Designing a Nanobody Against a Fumarylacetoacetase-Like C-Terminal Domain-Containing Protein

Target sequence: MCALVNNVYCVGRNYQLHAAELGNAVPEEPMIFLKPSHAVVPLDGSVLKLPMDRGSLHFEGELVIQLAEDYAPGKSVDELVKTMALGIDFTLRDVQSVIKEKGHPWTAAKAFKSSAPLTPSITFPGTAKLADMDFTVRKNGEEVQRGNVKDMIFSLQRIIDYIGEHYGLGQGDLIFTGTPAGVGPTESGDVFELYWGDVRLGRCEIG

Starting nanobody: DVQLVESGGGLVQPGGSLRLSCAASESTFSEDSMAWYRQGPGEQRELVAVIISSGRTGYADSVKGRFTISRDNAKNMVYLLMSNLRPEDTAVYYCNRIGQKPWGQGTQVTVSS

In silico complex, binder last:
Amino acid sequence: MCALVNNVYCVGRNYQLHAAELGNAVPEEPMIFLKPSHAVVPLDGSVLKLPMDRGSLHFEGELVIQLAEDYAPGKSVDELVKTMALGIDFTLRDVQSVIKEKGHPWTAAKAFKSSAPLTPSITFPGTAKLADMDFTVRKNGEEVQRGNVKDMIFSLQRIIDYIGEHYGLGQGDLIFTGTPAGVGPTESGDVFELYWGDVRLGRCEIG
Amino acid sequence: DVQLVESGGGLVQPGGSLRLSCAASESTFSEDSMAWYRQGPGEQRELVAVIISSGRTGYADSVKGRFTISRDNAKNMVYLLMSNLRPEDTAVYYCNRIGQKPWGQGTQVTVSS
């Protein structure tokens, strides 16, 4: 167990190639936001209680890495990361829309209690093999998202270097690396299951 | 110290074609998203085309249908095939990993009207 403060960094817009979509608005650097470590809860079959009365709540399934040692310039992803998981970056979408329009920090929309459910960890297979496997999110038995790191705009190395250079990054820190297409609303009673290939890593039900 | 060398620019008539090349000196090229940018006289540098690790591409509206970005990971090369060139395409063209500095010298493309 980590006895130190663990940061939870999140990368926005890492799977959407906007230049192909109409605007040549591909971000030139990773968009980083935070969730507090207290937002992380087990994605292990338990029932999650989320704010269902603050507008639409959306799921965003993500590959999550954890640093096994402190960052230093020149260290590779394979040196720094030994475990990974899948997680859900729950987002209060209506709140987010309002605060984006005002140019306000995303804390209210992204950093609320239980907003970062996380599966049990598995061994990080190494960057050479990471693209061999898709991760998927199933909602009520239906696949709603499918992702692969080869579709990321910013690679894991670019993300780690960016965060380490600008904000700091150390042992025990988590990075939610972005969400693929297929995000959508969450309702009470929904069941989410997160898969690494054919292996279910975690499950939760929304209360 | 990553070096990116652009080449293939030149003087071309409107409607002509050019193929720009970008050679990367090293490394994790195949994992990175690569892009071409351009900067016209007195203008800010703008993104022209992008290609990600999976090979998916994106283009600025001004070049869509006329330019094609591609990559050869075995040779650490990125290309920009420019067709049906217009005077508005006159610029210095730069290649880089998205968001990375420093910039190379670029390669000048001049479309003579």
């Amino acid at each position: 167990m980590c006895a130190l403060v663990n940061n939870v960094y999140c990368v926005g817009r890492n799977y959407q190639l906007h230049a192909a979509e109409l605007g040549n608005a591909v971000p030139e650097e990773p968009m980083i936001f935070l969730k507090p470590s207290h937002a992380v809860v087990p994605l292990d079959g338990s029932v999650l209680k989320l704010p269902m009365d603050r507008g639409s709540l959306h799921f965003e399934g993500e590959l999550v890495i954890q640093l096994a040692e402190d960052y230093a310039p020149g260290k590779s992803v394979d040196e720094l990361v030994k475990t990974m998981a899948l997680g859900i970056d729950f987002t209060l979408r209506d709140v987010q829309s309002v605060i984006k329009e005002k140019g306000h920090p995303w804390t209210a929309a992204k950093a609320f209690k239980s907003s970062a459910p996380l599966t049990p960890s598995i061994t990080f297979p190494g960057t050479a093999k990471l693209a061999d496997m898709d991760f998927t999110v199933r909602k009520n038995g239906e696949e709603v998202q499918r992702g692969n790191v080869k579709d990321m705009i910013f690679s894991l190395q670019r993300i780690i270097d960016y965060i380490g250079e600008h904000y700091g990054l150390g042992q025990g820190d988590l990075i939610f690396t972005g969400t693929p297409a297929g995000v959508g609303p969450t309702e009470s009673g929904d069941v989410f299951e997160l898969y690494w290939g054919d292996v279910r890593l975690g499950r939760c039900e929304i209360g | 110290d990553v070096q990116l060398v652009e080449s293939g620019g030149g003087l071309v008539q409107p409607g002509g074609s050019l193929r720009l090349s970008c050679a990367a000196s090293e490394s994790t090229f195949s994992e990175d998203s690569m892009a071409w940018y351009r900067q016209g006289p007195g203008e800010q540098r703008e993104l022209v085309a992008v290609i990600i690790s999976s090979g998916r591409t994106g283009y600025a509206d001004s070049v869509k249908g006329r330019f094609t970005i591609s990559r050869d990971n075995a040779k650490n090369m990125v290309y920009l095939l420019m067709s049906n060139l217009r005077p508005e395409d006159t610029a210095v063209y730069y290649c880089n990993r998205i968001g990375q500095k420093p910039w190379g010298q670029g390669t000048q493309v001049t479309v003579s009207s």

The site on the target combines loop residues, including Leu17, Val26, Glu28 and Met152 to Ser155, with helical ones, including Lys150, Asp151 and Arg158. All three nanobody binding loops, CDR1 to CDR3, reach it. Numbering runs sequentially along each chain, without an antibody scheme. All structures and binding effects here come from computer prediction, not laboratory measurement. Each round changes the nanobody, working from the best design so far.

1. Q: In CDR2, Ile52 rests against target Asp151 and Ser53 against target Lys150, while Ser54 hydrogen-bonds to both. What do I52L, S53N and S54N do to target engagement? A: Predicted engagement is far weaker, with no reliable pose, so the starting design stays. Asparagine may be too large for position 54, though any of the changes could be responsible.

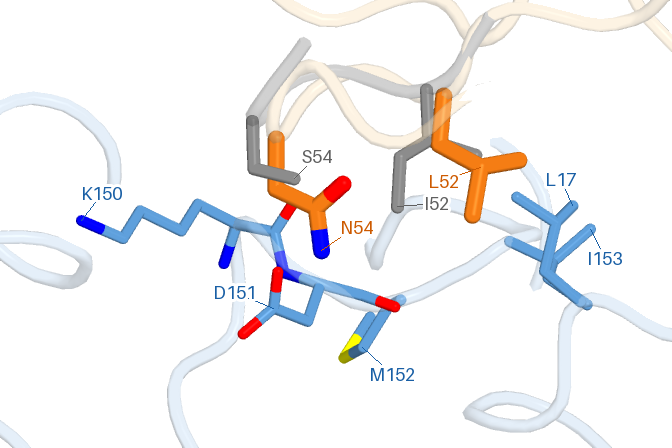
I52L and S54N overlaid on the earlier pose near Lys150 and Asp151, with old side chains gray, new ones orange and target residues blue. Each close-up shows one of several predicted models, with close polar atoms joined by dashes; the text follows the consensus of the predictions, so the two can differ.

2. Q: Ile52 and Ser54 meet target Asp151, and Thr57 grazes target Leu17. Would the I52L, S54R, T57A variant bind better or worse? A: Far worse, the prediction says, and it cannot be placed with confidence. Arginine could crowd the serine's spot and repel target Lys150, but the recurring leucine is also a suspect.

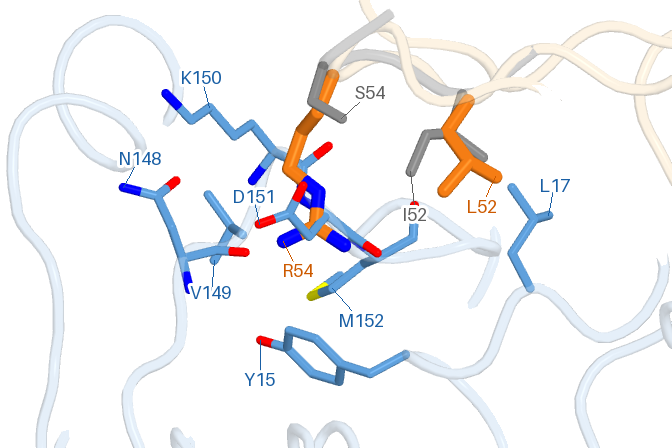
I52L and S54R overlaid on the earlier pose near target Lys150 and Asp151.

3. Q: Ser33 in CDR1 hydrogen-bonds to the backbone of target Ile153, while Gly58 and Tyr59 in CDR2 only brush target Ala19. Do S33D, G58E and Y59W reduce binding? A: Yes, predicted binding falls sharply, leaving no dependable pose. Burying aspartate's charge against the target backbone may be costly.

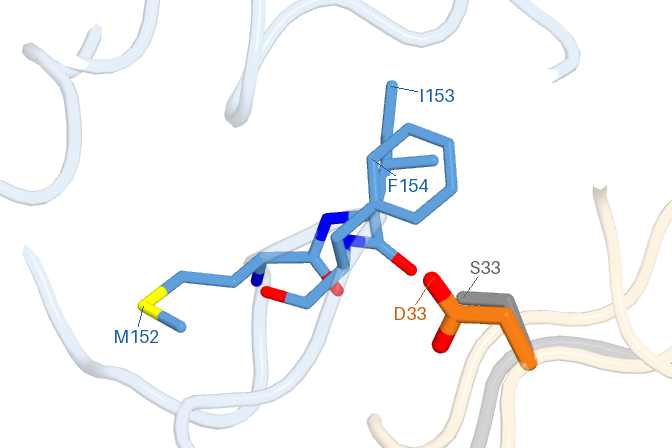
S33D overlaid on the earlier pose near target Met152, Ile153 and Phe154.

4. Q: Glu31 in CDR1 hardly reaches target Thr127 and Ser155. What follows for engagement from E31Y? A: Probably stronger engagement, and this becomes the best design so far. Tyr31 packs against target Thr127, its broad ring presumably covering surface that glutamate left unused. The binder's Lys64 and Ile98 also gain contact with target Ala19 and Val26, respectively.

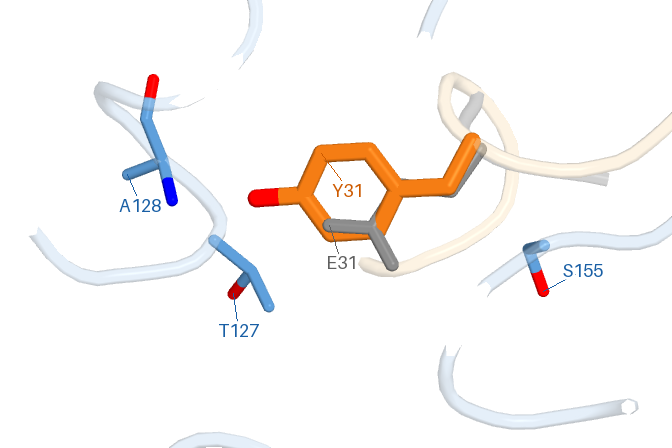
E31Y beside target Thr127, Ala128 and Ser155.

5. Q: Ile52 now lies against target Leu17 and Asp151, Ser53 meets target Lys150, and Arg97 in CDR3 skims target Arg158. Would I52K, S53Y and R97V bind better or worse? A: Better, as modelled, and all three carry forward. Lys52 keeps the packing and hydrogen-bonds to the backbone of target Tyr15 and Asp151. Tyr53 lies against target Lys150, and Val97 against target Arg158, perhaps relieving repulsion between arginines. Tyr31 adds a hydrogen bond to the target's Thr127 backbone and packs on its Ala131 and Val149, while Ile98 loses its Val26 contact and its backbone bond to Arg158. The credit cannot be divided among the changes.

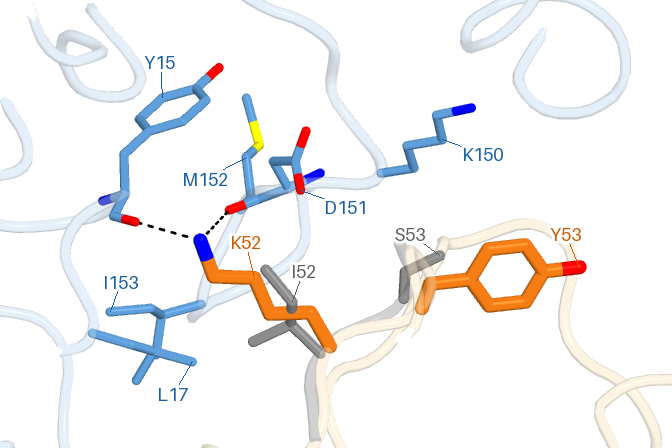
I52K and S53Y among target Tyr15, Leu17, Lys150 and Asp151.

6. Q: Ser54 bonds to target Lys150 and Asp151. Gly58 grazes target Leu17 and Leu22, and Gly99 in CDR3 grazes target Glu28, Phe154 and Arg158. Do S54Y, G58F and G99H reduce binding? A: Yes, greatly, in the prediction, and no trustworthy pose emerges. Each puts a ring in place of a tiny residue, so crowding is plausible.

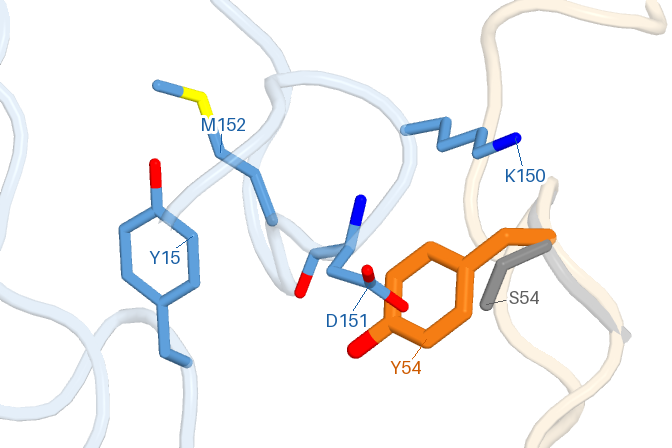
S54Y overlaid on the earlier pose near target Lys150 and Asp151.

7. Q: Lys52 bonds to the backbone of target Tyr15 and Asp151, and Val97 leans on target Arg158. How do K52H and V97G affect engagement? A: Expect much weaker engagement, with the pose unresolved. Histidine probably lacks lysine's reach, and glycine has no side chain to pack with.

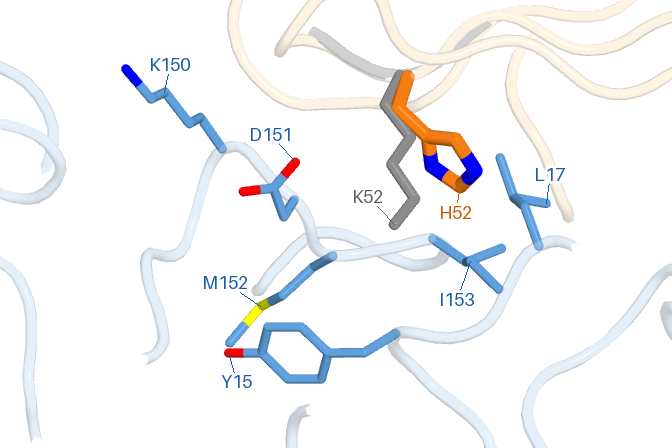
K52H overlaid on the earlier pose near target Tyr15, Leu17 and Asp151.

8. Q: Phe29 in CDR1 just brushes target Thr127, and Ile98 sits against target Ile153 and Phe154. Would F29N with I98L bind better or worse? A: Far worse by prediction, with no convincing placement. Leucine's different branching may fit poorly, or losing the ring may unsettle CDR1; the contacts do not decide.

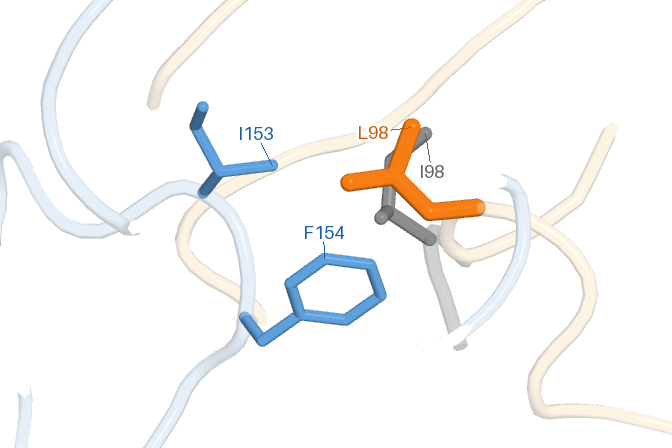
I98L overlaid on the earlier pose near target Ile153 and Phe154.

9. Q: Tyr31 bonds to target Thr127 and packs there and on Ala131, Val149 and Lys150. Asp32 bonds to target Ser155 and forms a salt bridge with target Arg158. Do Y31H and D32G reduce binding? A: Yes, computed binding drops steeply, and the pose is uncertain. Glycine cannot make the salt bridge, and histidine likely covers less of the patch.

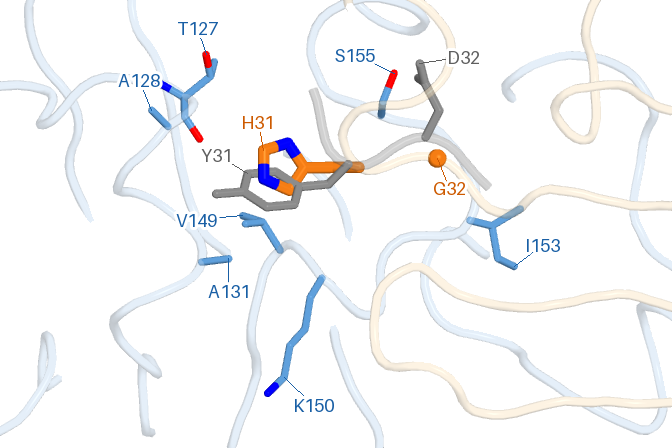
Y31H and D32G near target Thr127, Ala131, Val149 and Ser155.

10. Q: Phe29 makes glancing contact with target Thr127, and Val50 in CDR2 rests on target Leu17. What do F29Y and V50I mean for engagement? A: Probably stronger engagement, and both are kept. Tyr29 packs against target Thr127 and Ala128, while Ile50 stays on target Leu17. Each adds a little bulk, which may tighten the fit, but neither is tested alone.

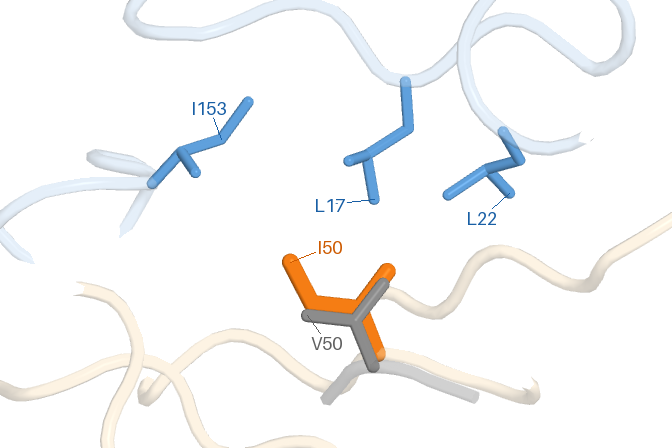
V50I beside target Leu17, Leu22 and Ile153.

11. Q: Lys52 bridges target Tyr15 and Asp151 and packs on target Leu17, while Lys101 in CDR3 scarcely meets target His166. Would K52T with K101R bind better or worse? A: Worse, as predicted, so neither is kept. Thr52 retains only the packing on target Asp151, and Arg101 finds no stable partner. Ser54 gains a bond to the target's Lys150 backbone, which apparently cannot make up for the shorter side chain at 52.

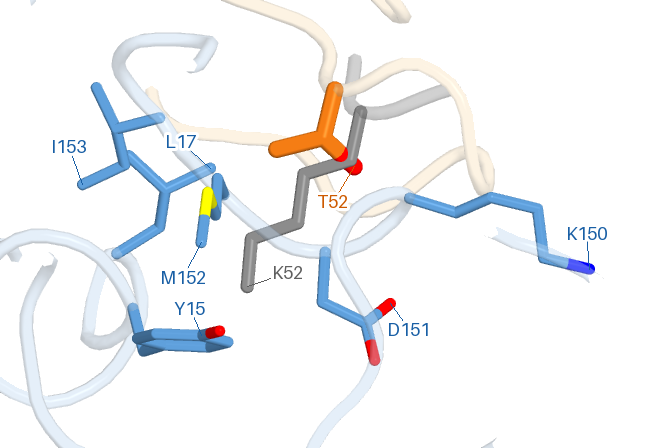
K52T among target Tyr15, Leu17 and Asp151.

12. Q: Tyr31 now hydrogen-bonds to the backbone of target Thr127 and Ala128, besides its packing. Does Y31F reduce binding? A: Yes, predicted binding falls. Phe31 still meets target Ala131 and Val149 but loses the hydrogen bonds and the packing on target Thr127 and Lys150. The binder's Gln100 gains a bond to target Arg158. Since only a hydroxyl is removed, that group probably anchors the ring.

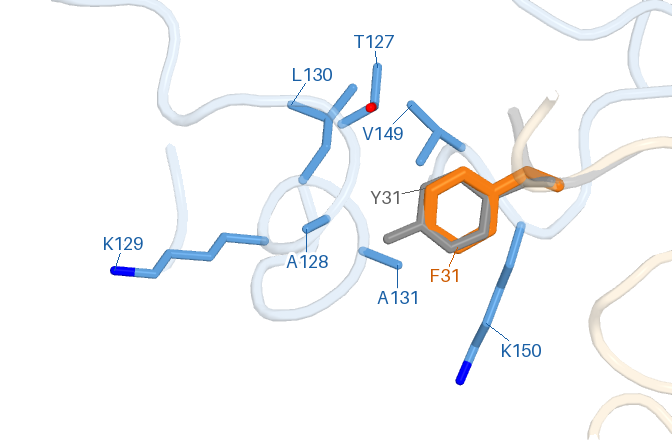
Y31F among target Thr127, Ala128, Ala131 and Val149.

13. Q: With Tyr31 still spanning target Thr127, Ala131, Val149 and Lys150, what does Y31K do to engagement? A: Predicted engagement is far weaker, and no firm pose remains. This change alone suffices, perhaps because lysine lacks the flat ring and brings positive charge near target Lys150.

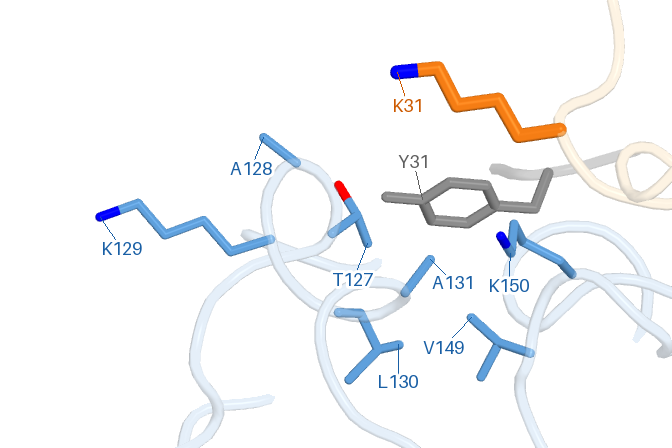
Y31K overlaid on the earlier pose near target Thr127, Ala131 and Lys150.

14. Q: Tyr31 and Ser54 both contact target Lys150, Ser54 also bonds to target Asp151, and Gly58 skims target Leu17. Would Y31R, S54D and G58K bind better or worse? A: Much worse in the model, without a credible pose. Arginine may share lysine's problem at 31, and aspartate at 54 could repel target Asp151.

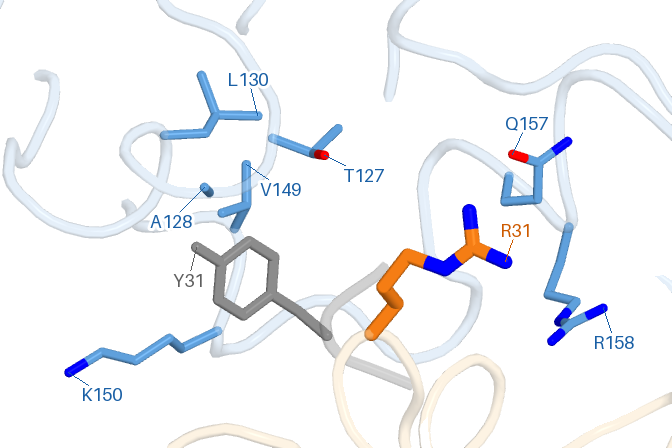
Y31R overlaid on the earlier pose near target Thr127, Val149 and Lys150.

15. Q: Tyr31 holds the target's Thr127 and Ala128 backbone, Ser54 its Lys150 and Asp151, and Lys101 brushes its His166. Do Y31R, S54N and K101G reduce binding? A: Yes, a large loss is predicted, with no settled pose. Even uncharged asparagine at 54 does not rescue a design carrying Arg31, though the effects cannot be separated.

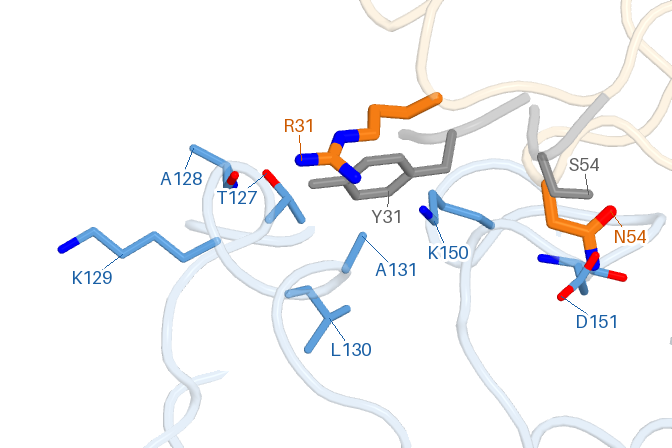
Y31R and S54N overlaid on the earlier pose near target Thr127, Lys150 and Asp151.

16. Q: Tyr31 and Ser54 keep those contacts, and Ser33 now bonds to the backbone of target Met152 and Ile153. How does engagement respond to Y31F, S33D and S54V? A: It is probably far weaker, and the pose is unreliable. Y31F alone costs less, which suggests that replacing one or both serines adds to the damage.

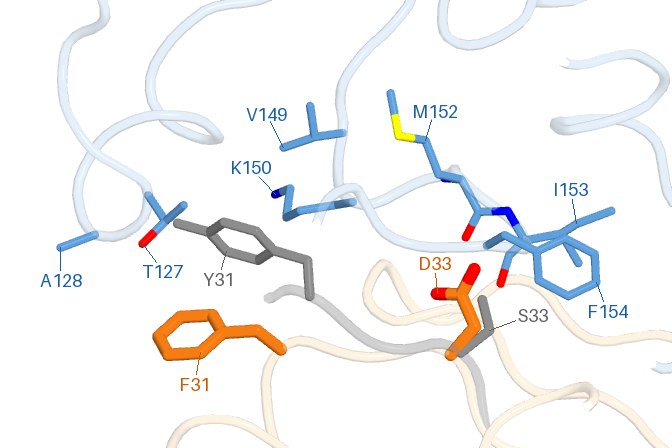
Y31F and S33D overlaid on the earlier pose near target Thr127, Met152 and Ile153.

17. Q: Tyr31 and Ser54 flank target Lys150, and Gly99 lightly touches target Glu28, Phe154 and Arg158. Would Y31K, S54R and G99S bind better or worse? A: Far worse, by prediction, with no confident placement. Y31K does as much alone, so this says little about the other changes.

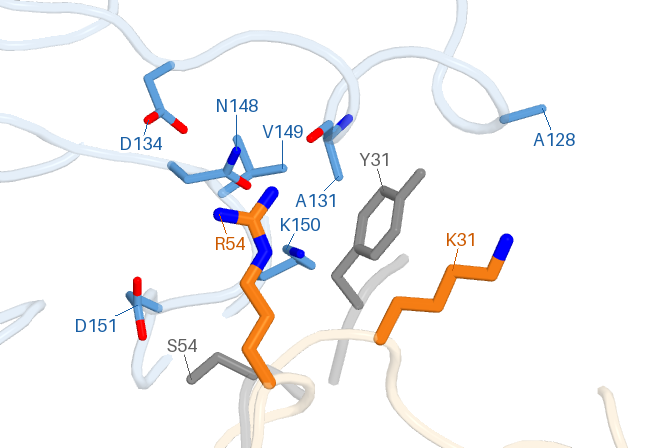
Y31K and S54R overlaid on the earlier pose near target Ala131, Lys150 and Asp151.

The best design overall comes from round 10 and carries F29Y, E31Y, V50I, I52K, S53Y and R97V. It is predicted to bind far better than the start, with a confidently modelled interface.

Final nanobody: DVQLVESGGGLVQPGGSLRLSCAASESTYSYDSMAWYRQGPGEQRELVAIIKYSGRTGYADSVKGRFTISRDNAKNMVYLLMSNLRPEDTAVYYCNVIGQKPWGQGTQVTVSS

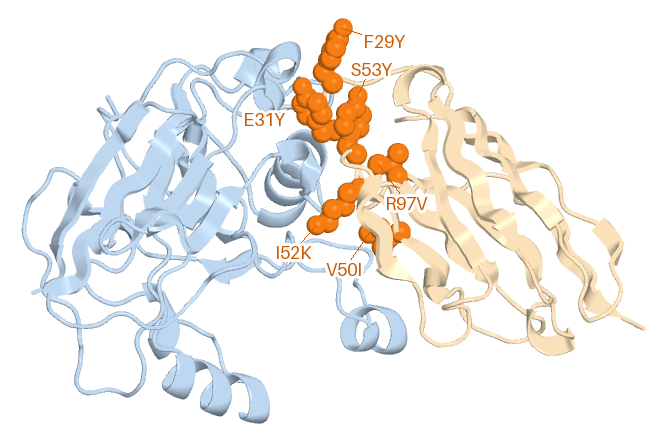
The final complex, with the target pale blue, the nanobody pale orange and side chains that differ from the start as orange spheres.

What does this target want from a binder? In CDR1, the predictions most clearly favor tyrosine at 31, with a ring for target Ala131 and Val149 and a hydroxyl for the backbone of target Thr127 and Ala128. Beside it, Tyr29 adds packing, Asp32 pairs with target Arg158, and small, polar Ser33 bonds to the target backbone.

In CDR2, they favor hydrophobic Ile50 on target Leu17, long Lys52 reaching the target backbone, and Tyr53 and small Ser54 against target Lys150, with the binder's Arg56 pairing with target Asp151. In CDR3, branched, nonpolar Val97 and Ile98 cover target Arg158, Ile153 and Phe154, while framework Leu47 meets target Val26.

The predictions disfavor losing the hydroxyl or placing positive charge at 31. They also argue against shortening Lys52, removing Asp32, or replacing Ser33 or Ser54, though these are only ever tested alongside other changes.